The surface this binder covered lies on a Dcp1-like decapping protein from Ordospora. It is a stretch of strands lined with aromatic side chains, with lysines and glutamates on and around the neighbouring loops. The binder was a 119-residue nanobody, numbered here sequentially along its chain.

Target: MNDRESQVLRSAIESMDSLLDEIEYVANFTCVYHYGGDKWLKMNVEGTFVMYRRKNMPLIVIRVLNRKSLDDFVFELSEETKLGMGESLMTLSNGEGGIYGLWFKSSEYPKEIMNHLKKEQFIVEHNPVDKSDLHE

Starting nanobody: QVQLAETGGGLVQPGGARTLSCAASESVDDFVLAGWYRQAPGKPRELVAEIYSSGDTDYGDSLKGRFTISRDNAANTVNLQMNNLAPEDTALYYCNAQRLSILSASEYWGQGTQVTVSS

All structures and binding effects here were computed, and none has been tested in the lab. Each step made one or more substitutions in the parent, the best design so far, and was compared with it.

The first step was D56->S in CDR2, where the aspartate formed a salt bridge with target K68 but also sat near the like-charged target E46. With the serine in, the prediction was tighter binding. S56 hydrogen-bonded to E46, and binder D29 picked up a salt bridge with target K42. Relieving the repulsion probably outweighed the lost bridge, and this design became the parent.

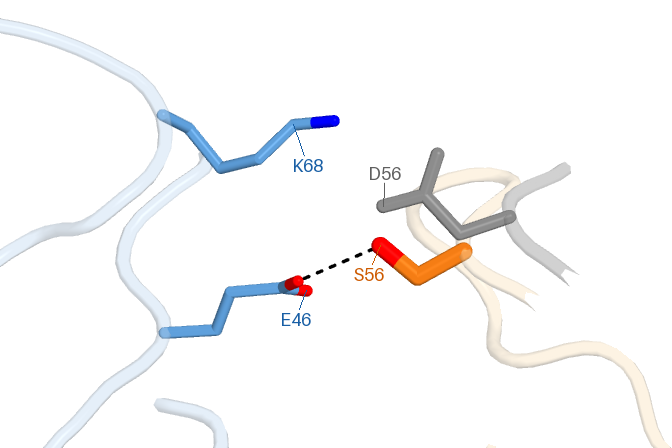
D56->S near target E46 and K68, with the old side chain in gray, the new one in orange and target residues in blue. Only one of the repeated predictions is pictured each time, with dashes for its possible hydrogen bonds; a bond that most other predictions lack is treated as absent in the text.

Next came L33->K in CDR1 and E50->D in CDR2. The leucine rested on target W103, and the glutamate paired with target K105. The pair seemed to hurt predicted binding badly, leaving no reliable model of the complex. A charge against the tryptophan or a shorter reach to the lysine could have been responsible.

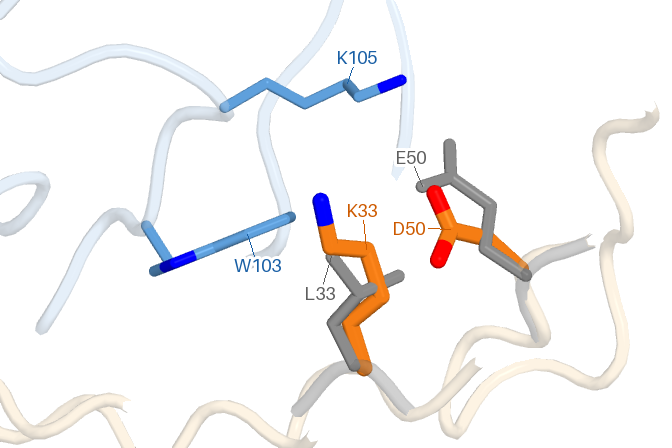
L33->K and E50->D, overlaid on the parent's pose, with target W103 and K105.

S101->T changed a CDR3 residue whose backbone hydrogen-bonded to target W40. It was predicted to be neutral, so the parent stayed. Threonine kept the bond, as one might expect of a main-chain contact.

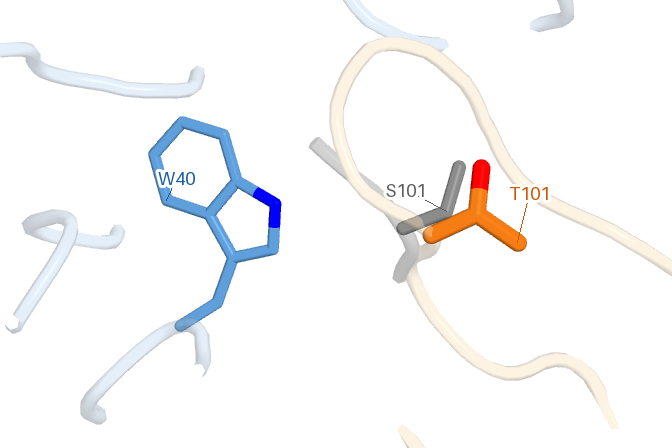
S101->T beside target W40.

S53->T altered a CDR2 serine that hydrogen-bonded to target Y33, lay against target K42 and made a backbone hydrogen bond to it. Here the model gave looser binding. Threonine kept the Y33 bond and the packing but lost the backbone bond, suggesting that its extra methyl group was awkward here.

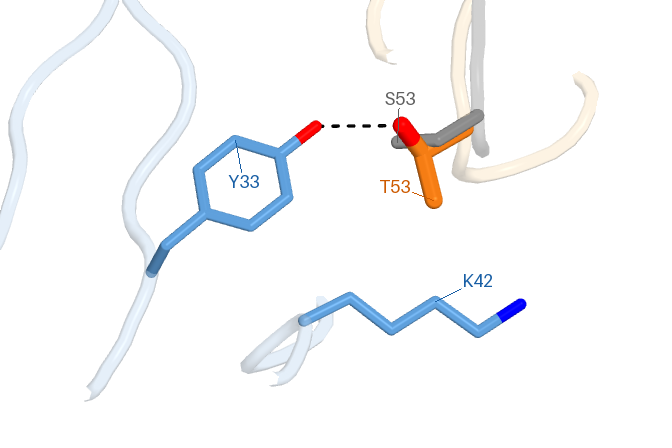
S53->T with target Y33 and K42.

L100->F enlarged a CDR3 leucine nestled among target Y33, W40 and W103. This appeared to damage predicted binding severely, and the nanobody could not be placed with confidence. The aromatic hollow probably suited a branched leucine but not a bigger, rigid ring.

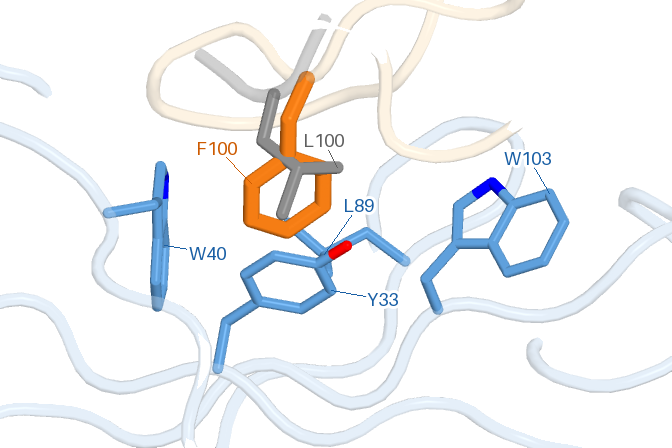
L100->F among target Y33, W40, L89 and W103.

S104->T, also in CDR3, replaced a serine that touched target E87 and hydrogen-bonded to its backbone. It was neutral for computed binding and was not kept. Threonine, which also carries a hydroxyl, preserved the bond and leaned on target G86.

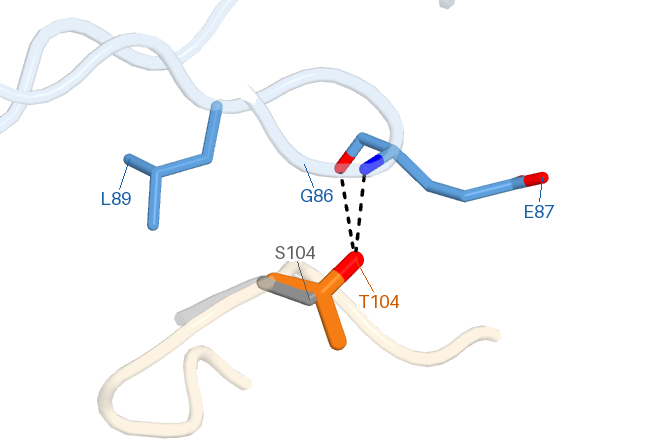
S104->T near target G86, E87 and L89.

The following step combined V32->W with S53->E. The CDR1 valine sat against target Y33 and W103, and the serine bonded to target Y33 and K42. Introducing both gave far looser predicted binding and no dependable pose. Either larger side chain may have crowded the area around Y33.

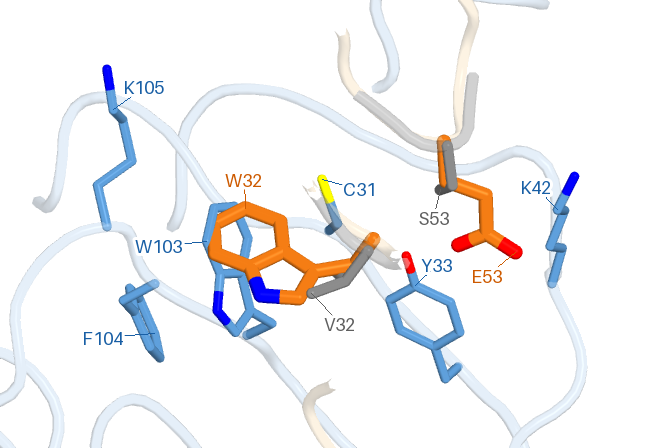
V32->W and S53->E, overlaid on the parent's pose, with target Y33, K42 and W103.

S53->G removed that same serine's side chain, while I102->L reshaped a CDR3 residue touching target Y35 and V129. Together they looked like a large help to predicted binding, and both were carried forward. G53 gave up the Y33 bond but kept its backbone bond to target K42. L102 now met target L134, and binder S56 gained a hydrogen bond to target K68. Glycine may have let CDR2 settle closer, or leucine may have fitted better, but neither was tested alone.

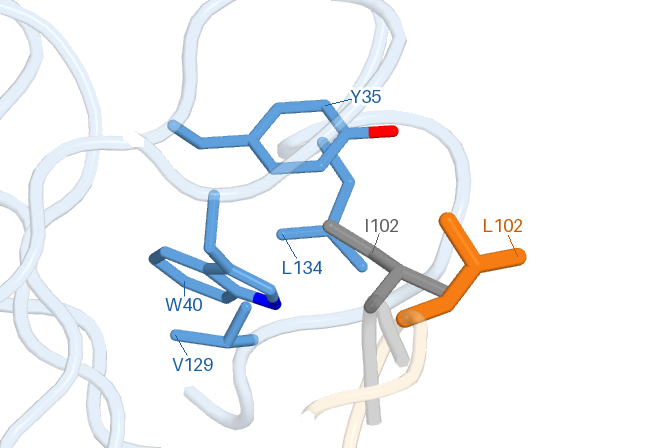
I102->L with target Y35, W40, V129 and L134.

Y52->M and G53->M changed adjacent CDR2 positions. The tyrosine contacted target F29, W103 and K105 and hydrogen-bonded to the lysine, and the glycine held its bond to target K42. The pair was strongly unfavorable in the prediction, with no credible complex. Methionine offers neither ring nor hydroxyl at 52 and adds bulk at 53, and either could have mattered.

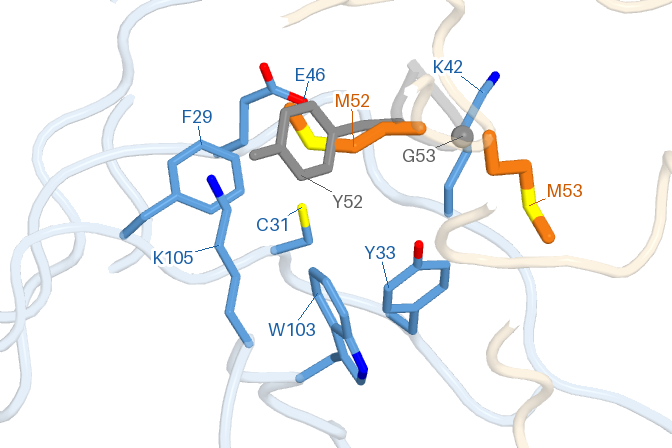
Y52->M and G53->M with target F29, Y33, K42, W103 and K105.

Then came D29->Y in CDR1 with S101->P. The aspartate held target K42 through a salt bridge and a backbone hydrogen bond, and the serine's backbone bonded to target W40. Much weaker binding was predicted, and the pose was too uncertain to read. Tyrosine removes the charge, while proline lacks a backbone NH and restricts the loop, so both were plausible causes.

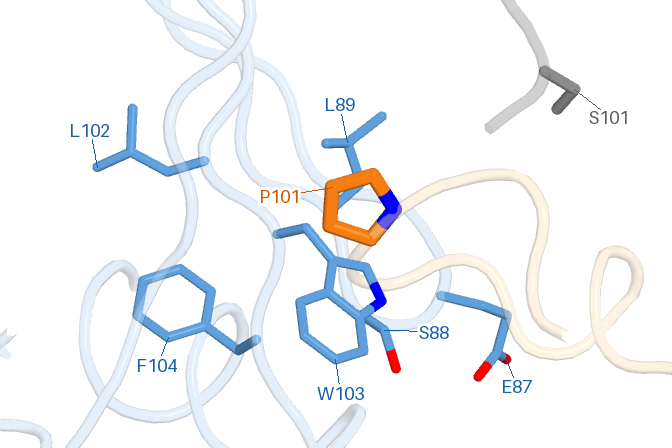
S101->P, overlaid on the parent's pose, with target E87, S88, L89 and W103.

G53->Y was paired with A105->H in CDR3. Both old residues bound through their backbones, the glycine to target K42 and the alanine to the main chain of target E87. These substitutions seemed very costly to modelled binding and yielded no trustworthy placement. Large rings may have blocked the close approach that such bonds need.

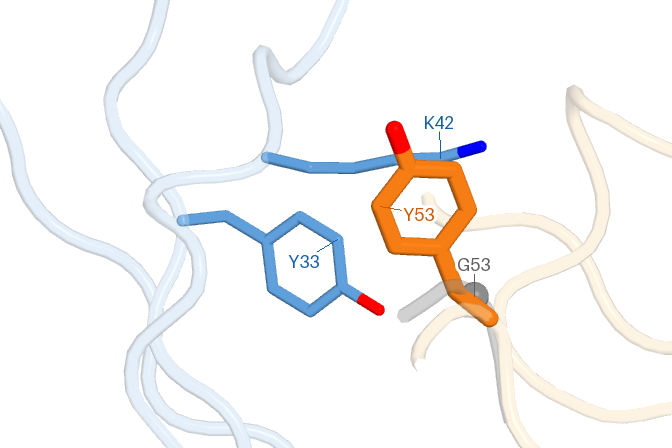
G53->Y beside target Y33 and K42.

S104->T returned on the current parent, where the serine touched target G86 and bonded to the backbone of target E87. It was again predicted to be neutral. Threonine reproduced both contacts, and the parent was unchanged.

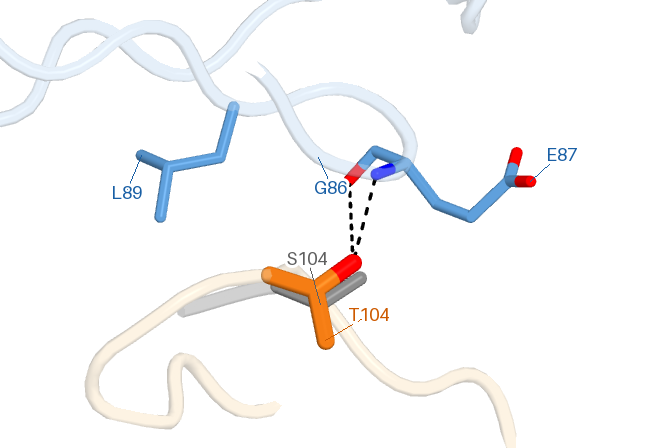
S104->T alongside target G86, E87 and L89.

L33->F put a ring in place of the leucine resting on target W103. With it, computed binding held steady, and the leucine stayed. Phenylalanine lay against the same tryptophan, though binder D58 lost a salt bridge to target K105. This spot apparently had room for a somewhat larger hydrophobic group.

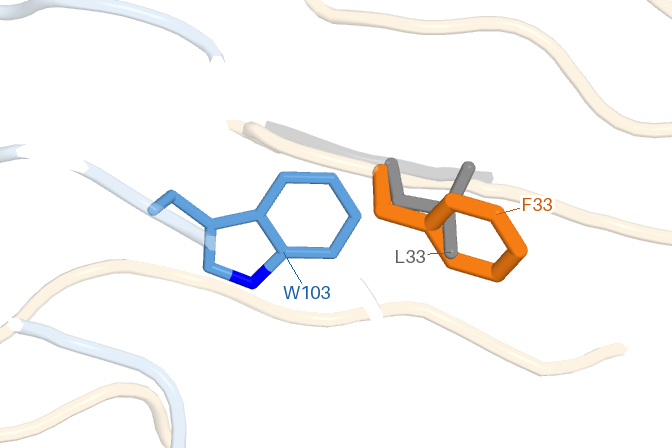
L33->F against target W103.

D30->Y, V32->F and S54->N came together. D30 in CDR1 formed a salt bridge with target K39, V32 touched target Y33 and W103, and S54 in CDR2 hydrogen-bonded to target E46. The trio looked very harmful to predicted binding, and no convincing pose emerged. Lost charge pairing, crowding at 32 or a disturbed hydrogen bond could each have contributed.

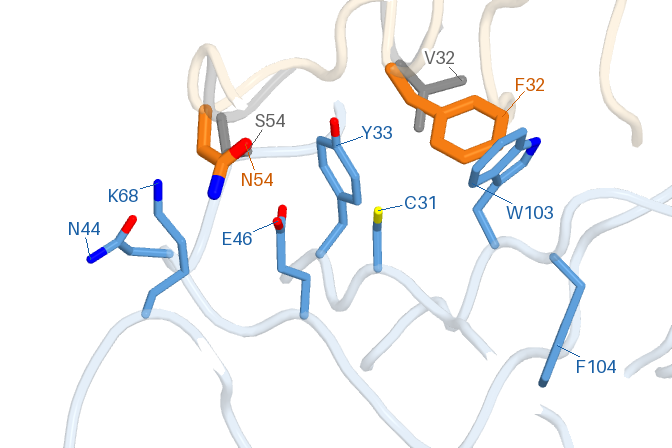
V32->F and S54->N, overlaid on the parent's pose, with target Y33, N44, E46 and W103.

Q98->H, L103->T and S104->T all fell in CDR3. The glutamine lay against target W103 and hydrogen-bonded to it, the leucine touched target V129, and the serine contacted target G86 and the E87 backbone. The set was favorable for predicted binding and became the parent.

H98 still lay on the tryptophan, without the hydrogen bond, and T103 only grazed target M85, G86 and L89. Binder T104 and A105 now bonded to the backbone of G86 instead of E87, and binder V32 and Y52 both reached target C31. The loop seems to have reseated itself. Since S104->T alone had been neutral, the gain probably needed at least one of the other substitutions.

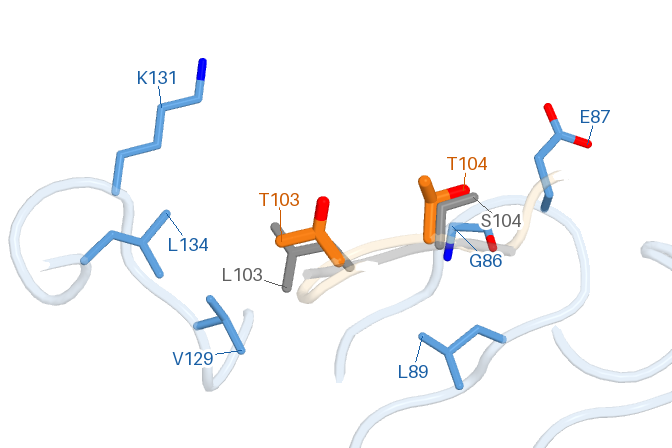
L103->T and S104->T with target G86, E87, L89, V129 and L134.

The next step made G53->A, S101->R and T104->S. The old residues hydrogen-bonded to target K42, W40 and G86, respectively. This time the forecast was looser binding. A53 touched K42 without the backbone bond, and S104 lost the bond to G86. R101 kept its W40 bond and reached target E136, while binder L100 lost touch with target L89. The change at 53 echoed the earlier threonine, though the cost could not be pinned on it.

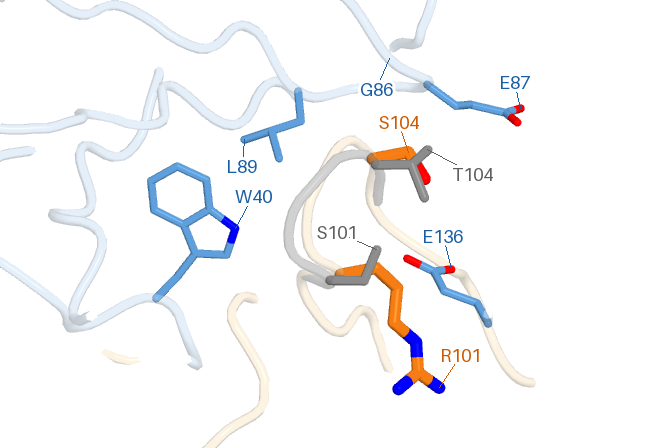
T104->S and S101->R with target W40, G86, E87, L89 and E136.

L33->W, Y52->W and L102->I touched all three CDRs. L33 rested on target W103, Y52 contacted target F29 and C31 and bonded to target K105, and L102 lay against target Y35 and L134. The combination seemed to undermine predicted binding heavily, leaving the pose unresolved. Isoleucine had been accommodated at 102 in earlier parents, so bulk from one or both tryptophans was the likelier cause.

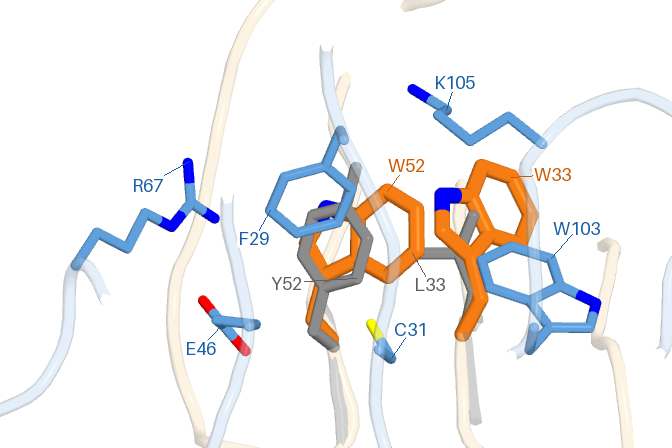
Y52->W and L33->W, overlaid on the parent's pose, with target F29, C31, W103 and K105.

D29->G, S56->V and T104->N replaced the aspartate paired with target K42, the serine bonded to target E46 and the threonine bonded to target G86. They were highly unfavorable for computed binding. G29 scarcely reached K42, and V56 lay against target R67 and K68 with no bond to E46. N104 bonded instead to the backbones of target E87 and S88, and binder A105 lost its bond to G86. The new contacts apparently could not replace the lost polar ones.

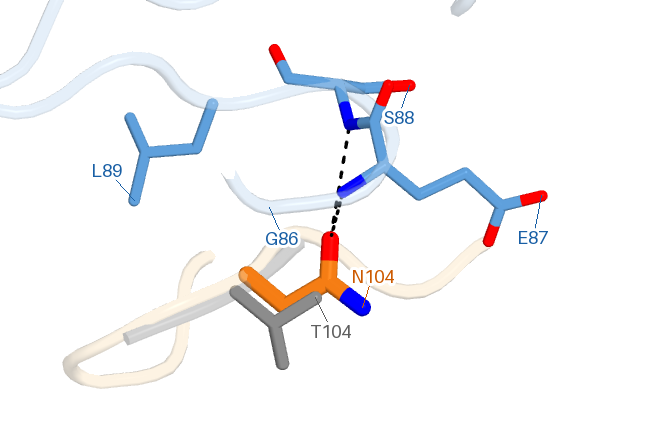
T104->N with target G86, E87, S88 and L89.

The best design overall carried D56->S, S53->G, I102->L, Q98->H, L103->T and S104->T. It was predicted to bind far better than the starting nanobody, with a confidently modelled interface.

Final nanobody: QVQLAETGGGLVQPGGARTLSCAASESVDDFVLAGWYRQAPGKPRELVAEIYGSGSTDYGDSLKGRFTISRDNAANTVNLQMNNLAPEDTALYYCNAHRLSLTTASEYWGQGTQVTVSS

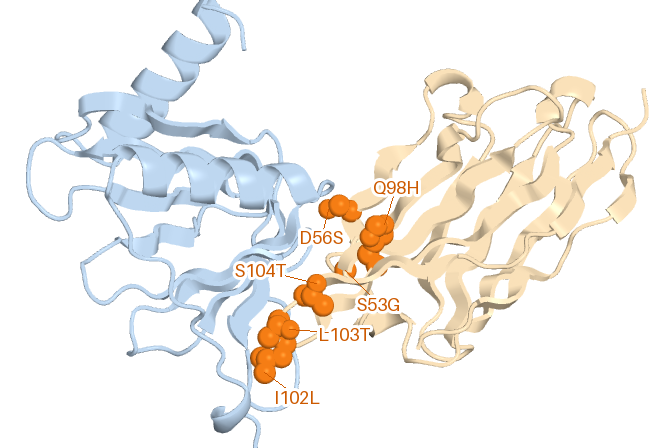
The final complex, with the target in pale blue, the binder in pale orange and side chains that differ from the start as orange spheres.

For this target, the predictions favor modestly sized hydrophobic side chains on the aromatic strands. That means leucine at binder 100 among target Y33, W40, L89 and W103, valine at 32, and leucine or phenylalanine at 33. In the best design, binder Y52 covered target F29 and C31, H98 lay on target W103, and L102 met target Y35 and L134.

Around that core, they favor acids at binder 29, 30 and 50, facing target K42, K39 and K105, and serines at 54 and 56 beside target E46. Backbone bonds appear to matter too, with glycine at binder 53 against target K42, serine or threonine at 101 against target W40, and binder T104 and A105 along target G86.

The clearest things to avoid are an acid at binder 56, threonine at 53 and phenylalanine at 100. Other bulky residues at 53, rings at 32, proline at 101 and removal of the acids facing target lysines also look risky, though they appeared only alongside other substitutions.